# Mutating a nanobody against ribosomal protein bS6

The target is small ribosomal subunit protein bS6 from a Halanaerobiaceae bacterium.

Target sequence: MTRLYETAFVLRPDLEEEARDALLERIKGIITDNQGEIVEVDVWGNKKLAYEINKYDTGFYVIMTFKGGTALVKELERNFRILDGVLRSLVINKEG

Starting nanobody, numbered sequentially along the chain: EVQLVESGGGLVQAGGSLRLSCVASGIRINYNAMAWYRQPPGNERDWVATIFDMFIRYADSVKGRFTVSRDNAKNTLYLQMNSLEPEDTATYYCWDAKDAIWGQGTLVTVSS

Structure prediction before any mutation:
């Protein structure tokens, strides 16, 4: 069953633009490779974190809206936990 | 052990206001992404609002009427609900994204 999701994730602020773009494309690829559809990508850029993570006090925020199933969400969450450049992540089911 | 306890629900007439509370233990709410969901009677759980550092988002149906906030000293998440409509009738849940933990819920009934 396909539902509308929103993910907010925070990338290391010290990634060079090329490395950051590659990481962003990898995250998009997880969605499309798992029968998902990206609806919107909203790049917020560097923002202050609520607390330090690995000595970073800022992070590069990206918000994506996508459609997909629960299997895609589990795979996306799994990848967020292992990808070195991802400091924080959140996936919200916007349709319950 | 992470626990979330919602309170503040009740019966209110349309146009009225309520403030829901979600008291957390076992986590610090300012370290975690938190959300409010609601489950109308006989329906699936719907997303209401998210607070994640400076990222605050609302469902279109509640935007401008509901405000999420937190009190870090009390480790409490709030949902201020104004201009309530009968369609807002639901059990409201707070959610901790890191641990995937739900509270028990608090019932809001909006009468016409």
């Amino acid at each position: 069953m396909t539902r509308l999701y929103e993910t907010a994730f925070v990338l290391r602020p010290d990634l060079e633009e090329e490395a950051r773009d590659a990481l962003l494309e990898r995250i998009k690829g997880i969605i499309t490779d798992n029968q998902g559809e990206i609806v919107e990508v909203d790049v917020w850029g560097n923002k202050k974190l609520a607390y330090e993570i690995n000595k970073y006090d800022t992070g590069f925020y990206v918000i994506m809206t996508f459609k997909g199933g629960t299997a895609l969400v589990k795979e996306l969450e799994r990848n967020f936990r292992i990808l070195d450049g991802v400091l924080r992540s959140l996936v919200i089911n916007k349709e319950g | 052990e992470v626990q979330l306890v919602e309170s503040g629900g009740g019966l209110v007439q349309a146009g009225g206001s309520l403030r829901l509370s979600c008291v957390a233990s076992g986590i610090r709410i300012n370290y975690n992404a938190m959300a409010w969901y609601r489950q109308p009677p006989g329906n699936e759980r719907d997303w209401v609002a998210t607070i994640f550092d400076m990222f605050i988002r609302y469902a279109d149906s509640v935007k401008g009427r509901f405000t999420v906030s937190r009190d870090n000293a009390k480790n409490t998440l709030y949902l201020q609900m104004n201009s309530l409509e009968p369609e807002d009738t639901a059990t409201y849940y707070c959610w901790d994204a890191k641990d995937a933990i739900w509270g028990q819920g608090t019932l809001v009934t909006v009468s016409s």

All structures and binding effects described here are computed predictions, not measurements.

## 1. Y31W, N32A, F55D

Combining Y31W, N32A and F55D is predicted to be damaging relative to the starting nanobody, our first template. No reliable complex emerges, so only the old contacts offer clues. In CDR1, Y31 rests on target Y51, while N32 hardly reaches the target. In CDR2, F55 lies against target A8, W44 and I63, a hydrophobic patch that probably suits a charged aspartate poorly.

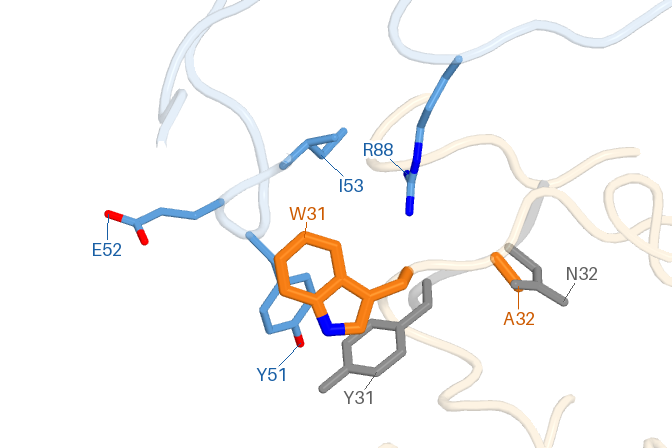
Y31W and N32A with target Y51, E52, I53 and R88, showing old side chains in gray, new ones in orange and target residues in blue. In every panel, a dashed line is a polar contact in that particular model; only those that persist from model to model count as bonds in the text.

## 2. A33P, R57P

A33P with R57P is predicted to be tolerated, ranking about level with the template. In CDR1, proline takes over alanine's contact with target L90. In CDR2, losing R57 removes a salt bridge to target E6, but also a positive charge close to target K94, and these effects may offset each other. The template stays as it is.

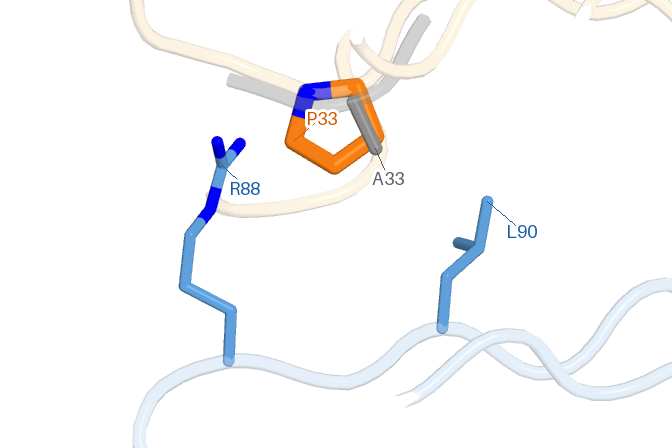
A33P with target R88 and L90.

## 3. A33I, R57S

At the same positions, A33I and R57S are predicted to be damaging, and the model cannot place this mutant with confidence. Serine gives up the salt bridge to target E6, but so did proline, making that an incomplete explanation. The larger, branched isoleucine may crowd target L90.

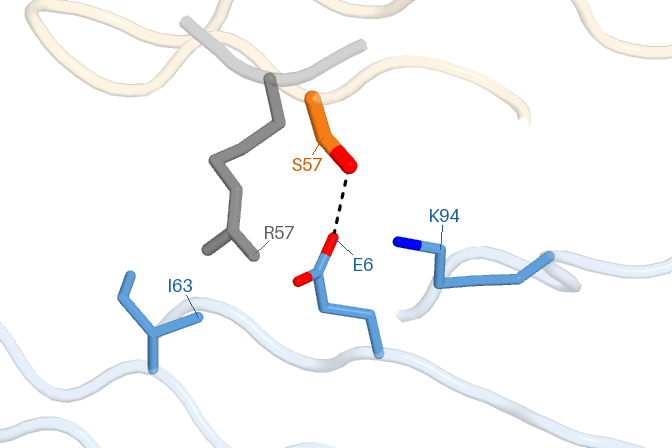
R57S with target E6, I63 and K94.

## 4. N30V, Y31E

The CDR1 pair N30V and Y31E is predicted to be tolerated, with no clear gain. Valine settles against target Y51, which asparagine only grazed. Glutamate still leans on that ring, although the backbone hydrogen bonds from position 31 to target Y51 and R88 disappear. Extra packing may balance the lost bonds, and neither mutation is kept for now.

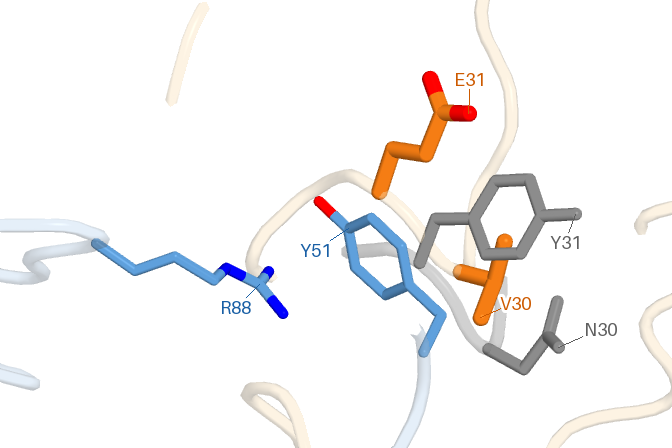
N30V and Y31E with target Y51 and R88.

## 5. F52S, R57E

For F52S plus R57E, the predicted effect is damaging, and the binding mode becomes uncertain. F52 in CDR2 normally covers target A8, V10, R88, S89 and L90, far more surface than serine could reach. Glutamate at 57 would also replace attraction to target E6 with repulsion. Either could be responsible.

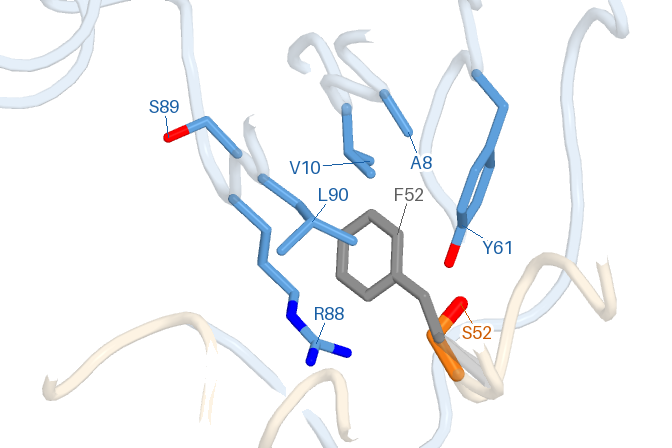
F52S, laid onto the template's pose, with target A8, V10, Y61, R88, S89 and L90.

## 6. Y31I, T50D, A97T

The triple mutant Y31I, T50D, A97T is also predicted to be damaging. Without a dependable pose, my main suspect is T50D in CDR2: threonine sits against target I92, where a carboxylate would pay to shed water without gaining a partner. Y31I also removes a ring from beside target Y51, while A97 in CDR3 had only brushed target L90.

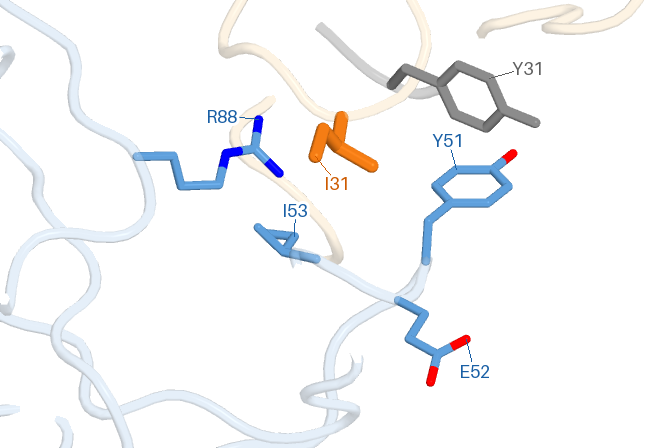
Y31I with target Y51, E52, I53 and R88.

## 7. T50R, F52W

Introducing T50R and F52W is predicted to be damaging, and no convincing docked structure results. Both enlarge side chains that already press against the target's strands, T50 at target I92 and F52 around target A8 and L90. Crowding is plausible, as is the cost of putting arginine's charge on a hydrophobic surface.

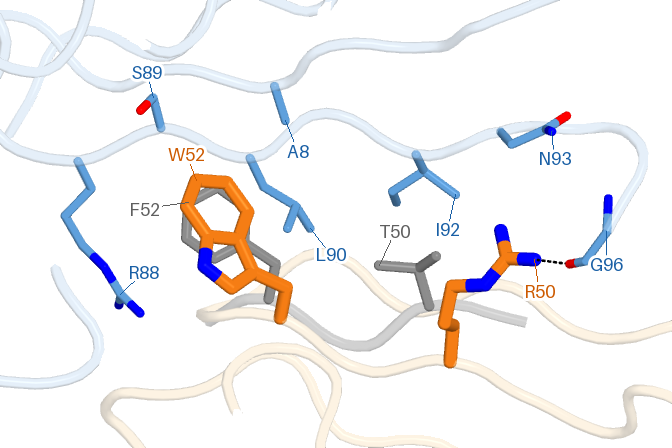
T50R and F52W with target A8, R88, S89, L90 and I92.

## 8. D53E, F55W, R57W

Together, the CDR2 mutations D53E, F55W and R57W are predicted to be damaging. The mutant's placement is unresolved. In the template, D53 hydrogen-bonds to target Y61 and the backbone of target A50, and forms a salt bridge with target R88. Glutamate keeps the charge, but its extra methylene could spoil that geometry, and the tryptophans may be too bulky.

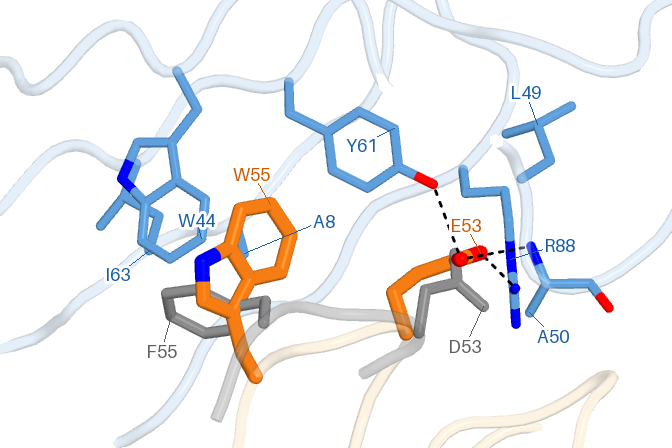
D53E and F55W with target A8, W44, A50, Y61, I63 and R88.

## 9. Y31E, M54I, A97Y

Y31E, M54I and A97Y are predicted to be strongly advantageous as a set. M54 in CDR2 scarcely met the target, whereas isoleucine nestles against target W44, K47 and Y61. Tyrosine at 97 spreads over target L90 and I92, where alanine only skimmed L90. E31 retains the contact with target Y51 and the backbone hydrogen bond to target R88.

Elsewhere, framework W47 gains a backbone-to-backbone hydrogen bond with target G96, and binder F55 reaches target I92 as binder W95 leaves it. Since Y31E was tolerated alongside N30V, the new hydrophobic packing at 54 and 97 seems the likelier source of the gain, though no mutation is isolated. This mutant becomes the template.

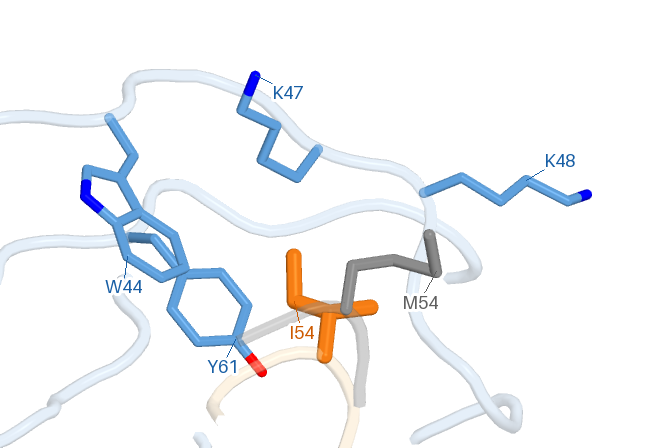
M54I with target W44, K47, K48 and Y61.

## 10. N30V, F55Y

Adding N30V and F55Y is predicted to be advantageous. Valine fits against target A50 and Y51, replacing asparagine's glancing contact. Tyrosine preserves the phenylalanine ring's contacts with target E6, A8, W44, I63 and I92, and its hydroxyl can now hydrogen-bond to E6. That chemistry suits a hydrophobic patch with an acidic edge, though valine may share the credit. Both mutations join the template.

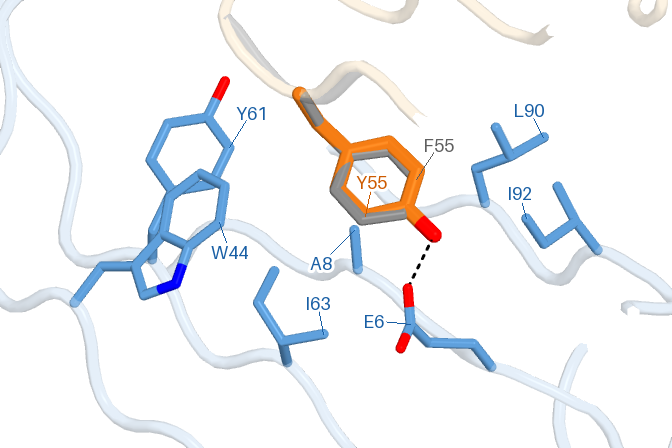
F55Y with target E6, A8, W44, I63 and I92.

## 11. I54L, R57G

The predicted effect of I54L with R57G is damaging. Leucine holds on to target K47 and Y61 but loses target W44, suggesting that the position of the branch matters. Glycine abandons arginine's salt bridge to target E6 and its packing on E6 and target I92, and may also loosen the backbone.

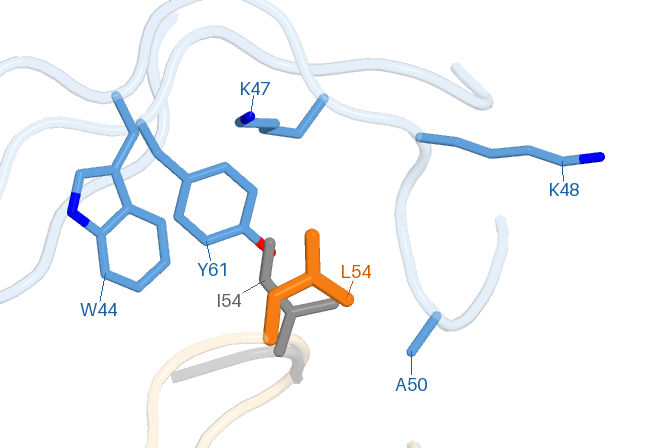
I54L with target W44, K47 and Y61.

## 12. T50S, Y97M

T50S and Y97M together are predicted to be severely damaging. Both retreat from target I92: serine lacks threonine's methyl group and only grazes it, while methionine keeps just target L90. Binder Y55 also shifts toward L90 and off target W44 and I92, and binder F52 loses target A8. The pattern suggests that covering I92 matters.

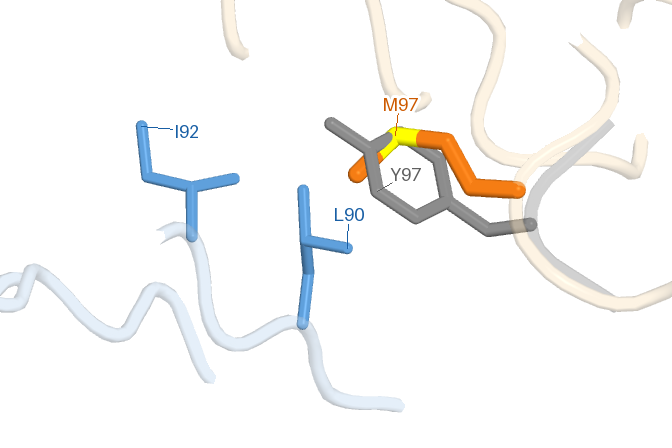
Y97M with target L90 and I92.

## 13. E31Y, Y55N

Pairing E31Y with Y55N is predicted to be highly damaging, leaving no trustworthy pose. Tyrosine at 31 was compatible with the starting complex, so suspicion falls on position 55. Asparagine can form hydrogen bonds, but is probably too short and polar to replace a ring spanning target E6, A8, W44, I63 and I92.

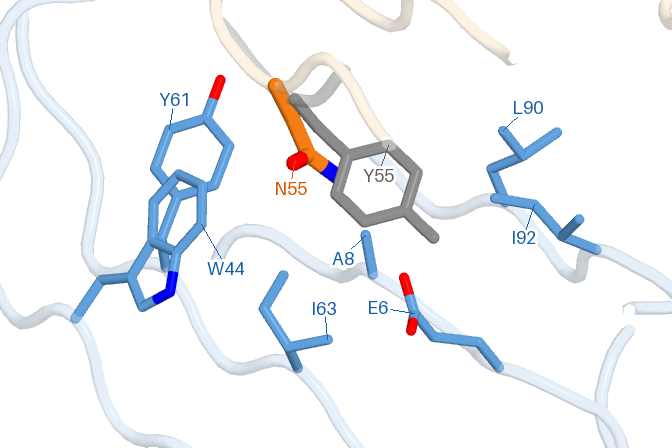
Y55N with target E6, A8, W44, I63 and I92.

## 14. V30M, E31V, D53Y

With V30M, E31V and D53Y, the mutant is again predicted to be severely damaging. Methionine keeps target Y51 but loses target A50, and V31 makes no lasting contact. Tyrosine at 53 finds target I53 and a hydrogen bond to target R88, but sacrifices aspartate's bonds to target Y61 and the A50 backbone. The new contacts apparently cannot make up for a weaker grip on the target's L49–Y51 loop.

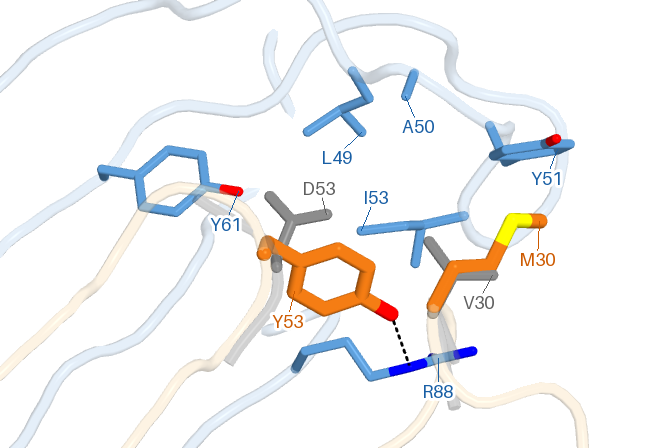
V30M and D53Y with target L49, A50, Y51, I53, Y61 and R88.

## 15. F52Q, K98D

F52Q combined with K98D is predicted to be advantageous. Glutamine gives up the ring's contacts with target A8 and S89, yet still lies along target R88 and L90 and adds a hydrogen bond to R88. In CDR3, K98 had no persistent partner, whereas aspartate forms a salt bridge with that same arginine. Binder Y55 meanwhile trades target W44 for L90.

Polar partners for R88 plausibly outweigh the lost packing, although the two contributions cannot be separated. Both mutations are carried into the template.

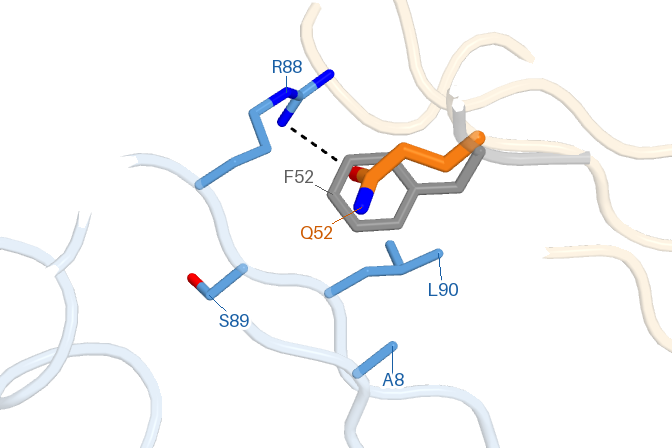
F52Q with target A8, R88, S89 and L90.

## 16. D53N, Y55R

The combination of D53N and Y55R is predicted to be very damaging, and the model settles on no credible complex. Asparagine turns one of aspartate's hydrogen-bond acceptors into a donor, possibly upsetting the bonds to target A50 and Y61. Arginine could in principle pair with target E6, but would bring charge onto the hydrophobic surface of target A8, I63 and L90.

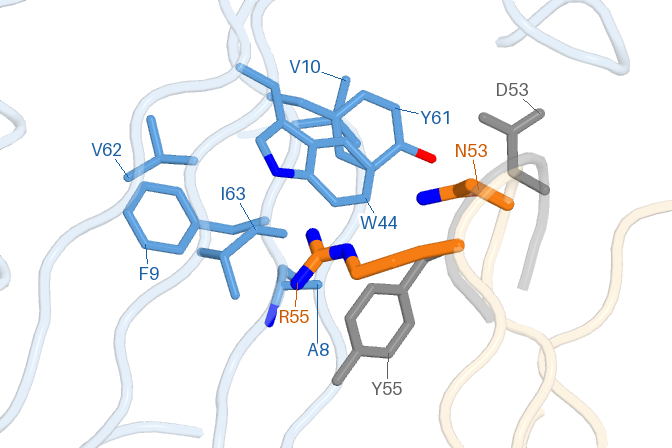
D53N and Y55R, laid onto the template's pose, with target A8, V10, W44, Y61 and I63.

## 17. E31I, R57T

Making E31I and R57T is predicted to be damaging. Isoleucine keeps the packing on target Y51 and the backbone hydrogen bond to target R88, but not the one to Y51. Threonine hydrogen-bonds to target E6, replacing the salt bridge, and no longer packs on target I92. Binder Q52 also loses its bond to R88, so the cost may be spread over several small losses.

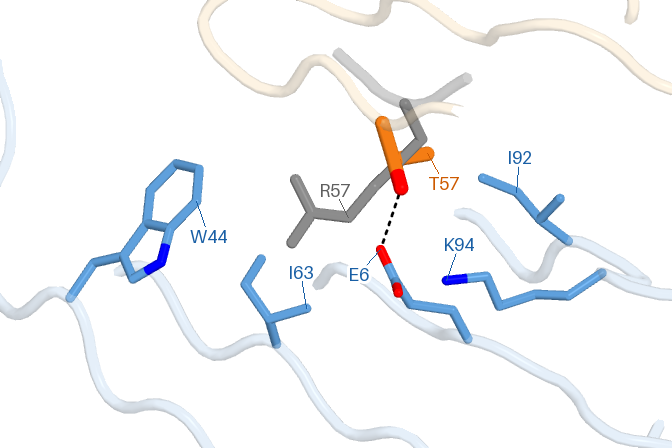
R57T with target E6, I92 and K94.

## 18. V30Y, A33V, Q52I

V30Y, A33V and Q52I are jointly predicted to be severely damaging. Tyrosine gains a backbone hydrogen bond to target Y51 but leaves target A50, and valine still meets target L90. Isoleucine retains glutamine's packing without its hydrogen bond to target R88.

Farther away, binder W47 loses target K94 and G96, while binder Y97 gains hydrogen bonds to target E77 and the V91 backbone. This hints that the nanobody shifts to accommodate the mutations, though the contacts do not fully explain so large a drop.

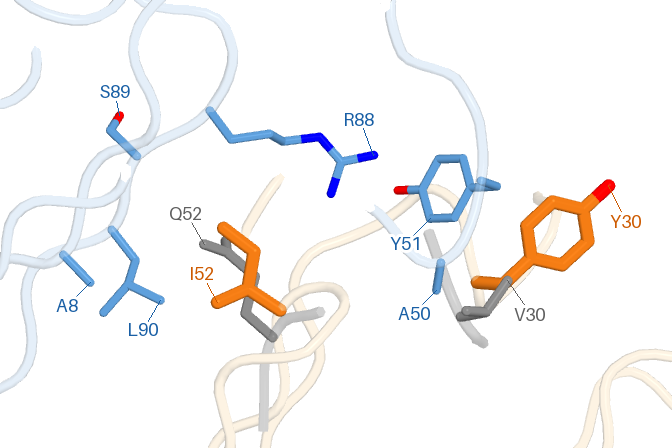
V30Y and Q52I with target A50, Y51, R88 and L90.

## What this target wants from a binder

The best design is mutant 15, carrying N30V, Y31E, F52Q, M54I, F55Y, A97Y and K98D. It has a confidently modelled interface and is predicted to be strongly advantageous over the start.

Final sequence: EVQLVESGGGLVQAGGSLRLSCVASGIRIVENAMAWYRQPPGNERDWVATIQDIYIRYADSVKGRFTVSRDNAKNTLYLQMNSLEPEDTATYYCWDYDDAIWGQGTLVTVSS

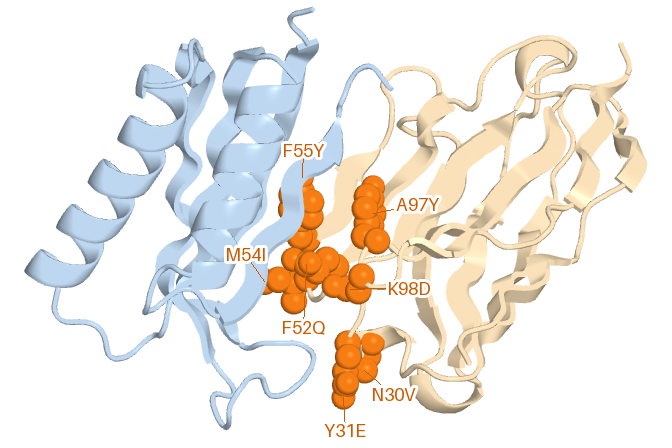
The final complex, with the target in pale blue, the nanobody in pale orange and side chains that differ from the start as orange spheres.

The predictions favor hydrophobic cover for the target's strands. Binder A33, W47, T50 and Y97 cover target L90 and I92, with a compact residue preferred at 33. Branched I54 fits target W44, K47 and Y61, while Y55 offers a ring to target A8 and I63 and a hydroxyl to target E6.

They also favor well-placed polar partners: Q52 and D98 for target R88, and short, acidic D53 for target Y61 and the A50 backbone. R57 pairs with target E6, although proline was tolerated there in an early mutant. Binder V30 and E31 hold the target loop around Y51, with position 31 hydrogen-bonding through its backbone.

The predictions disfavor charge at 50 or 55, small polar residues at 55, replacing D53, added bulk at 33 or 52, and withdrawing from target I92. Every mutant combines several mutations, so these preferences for individual positions remain inferences.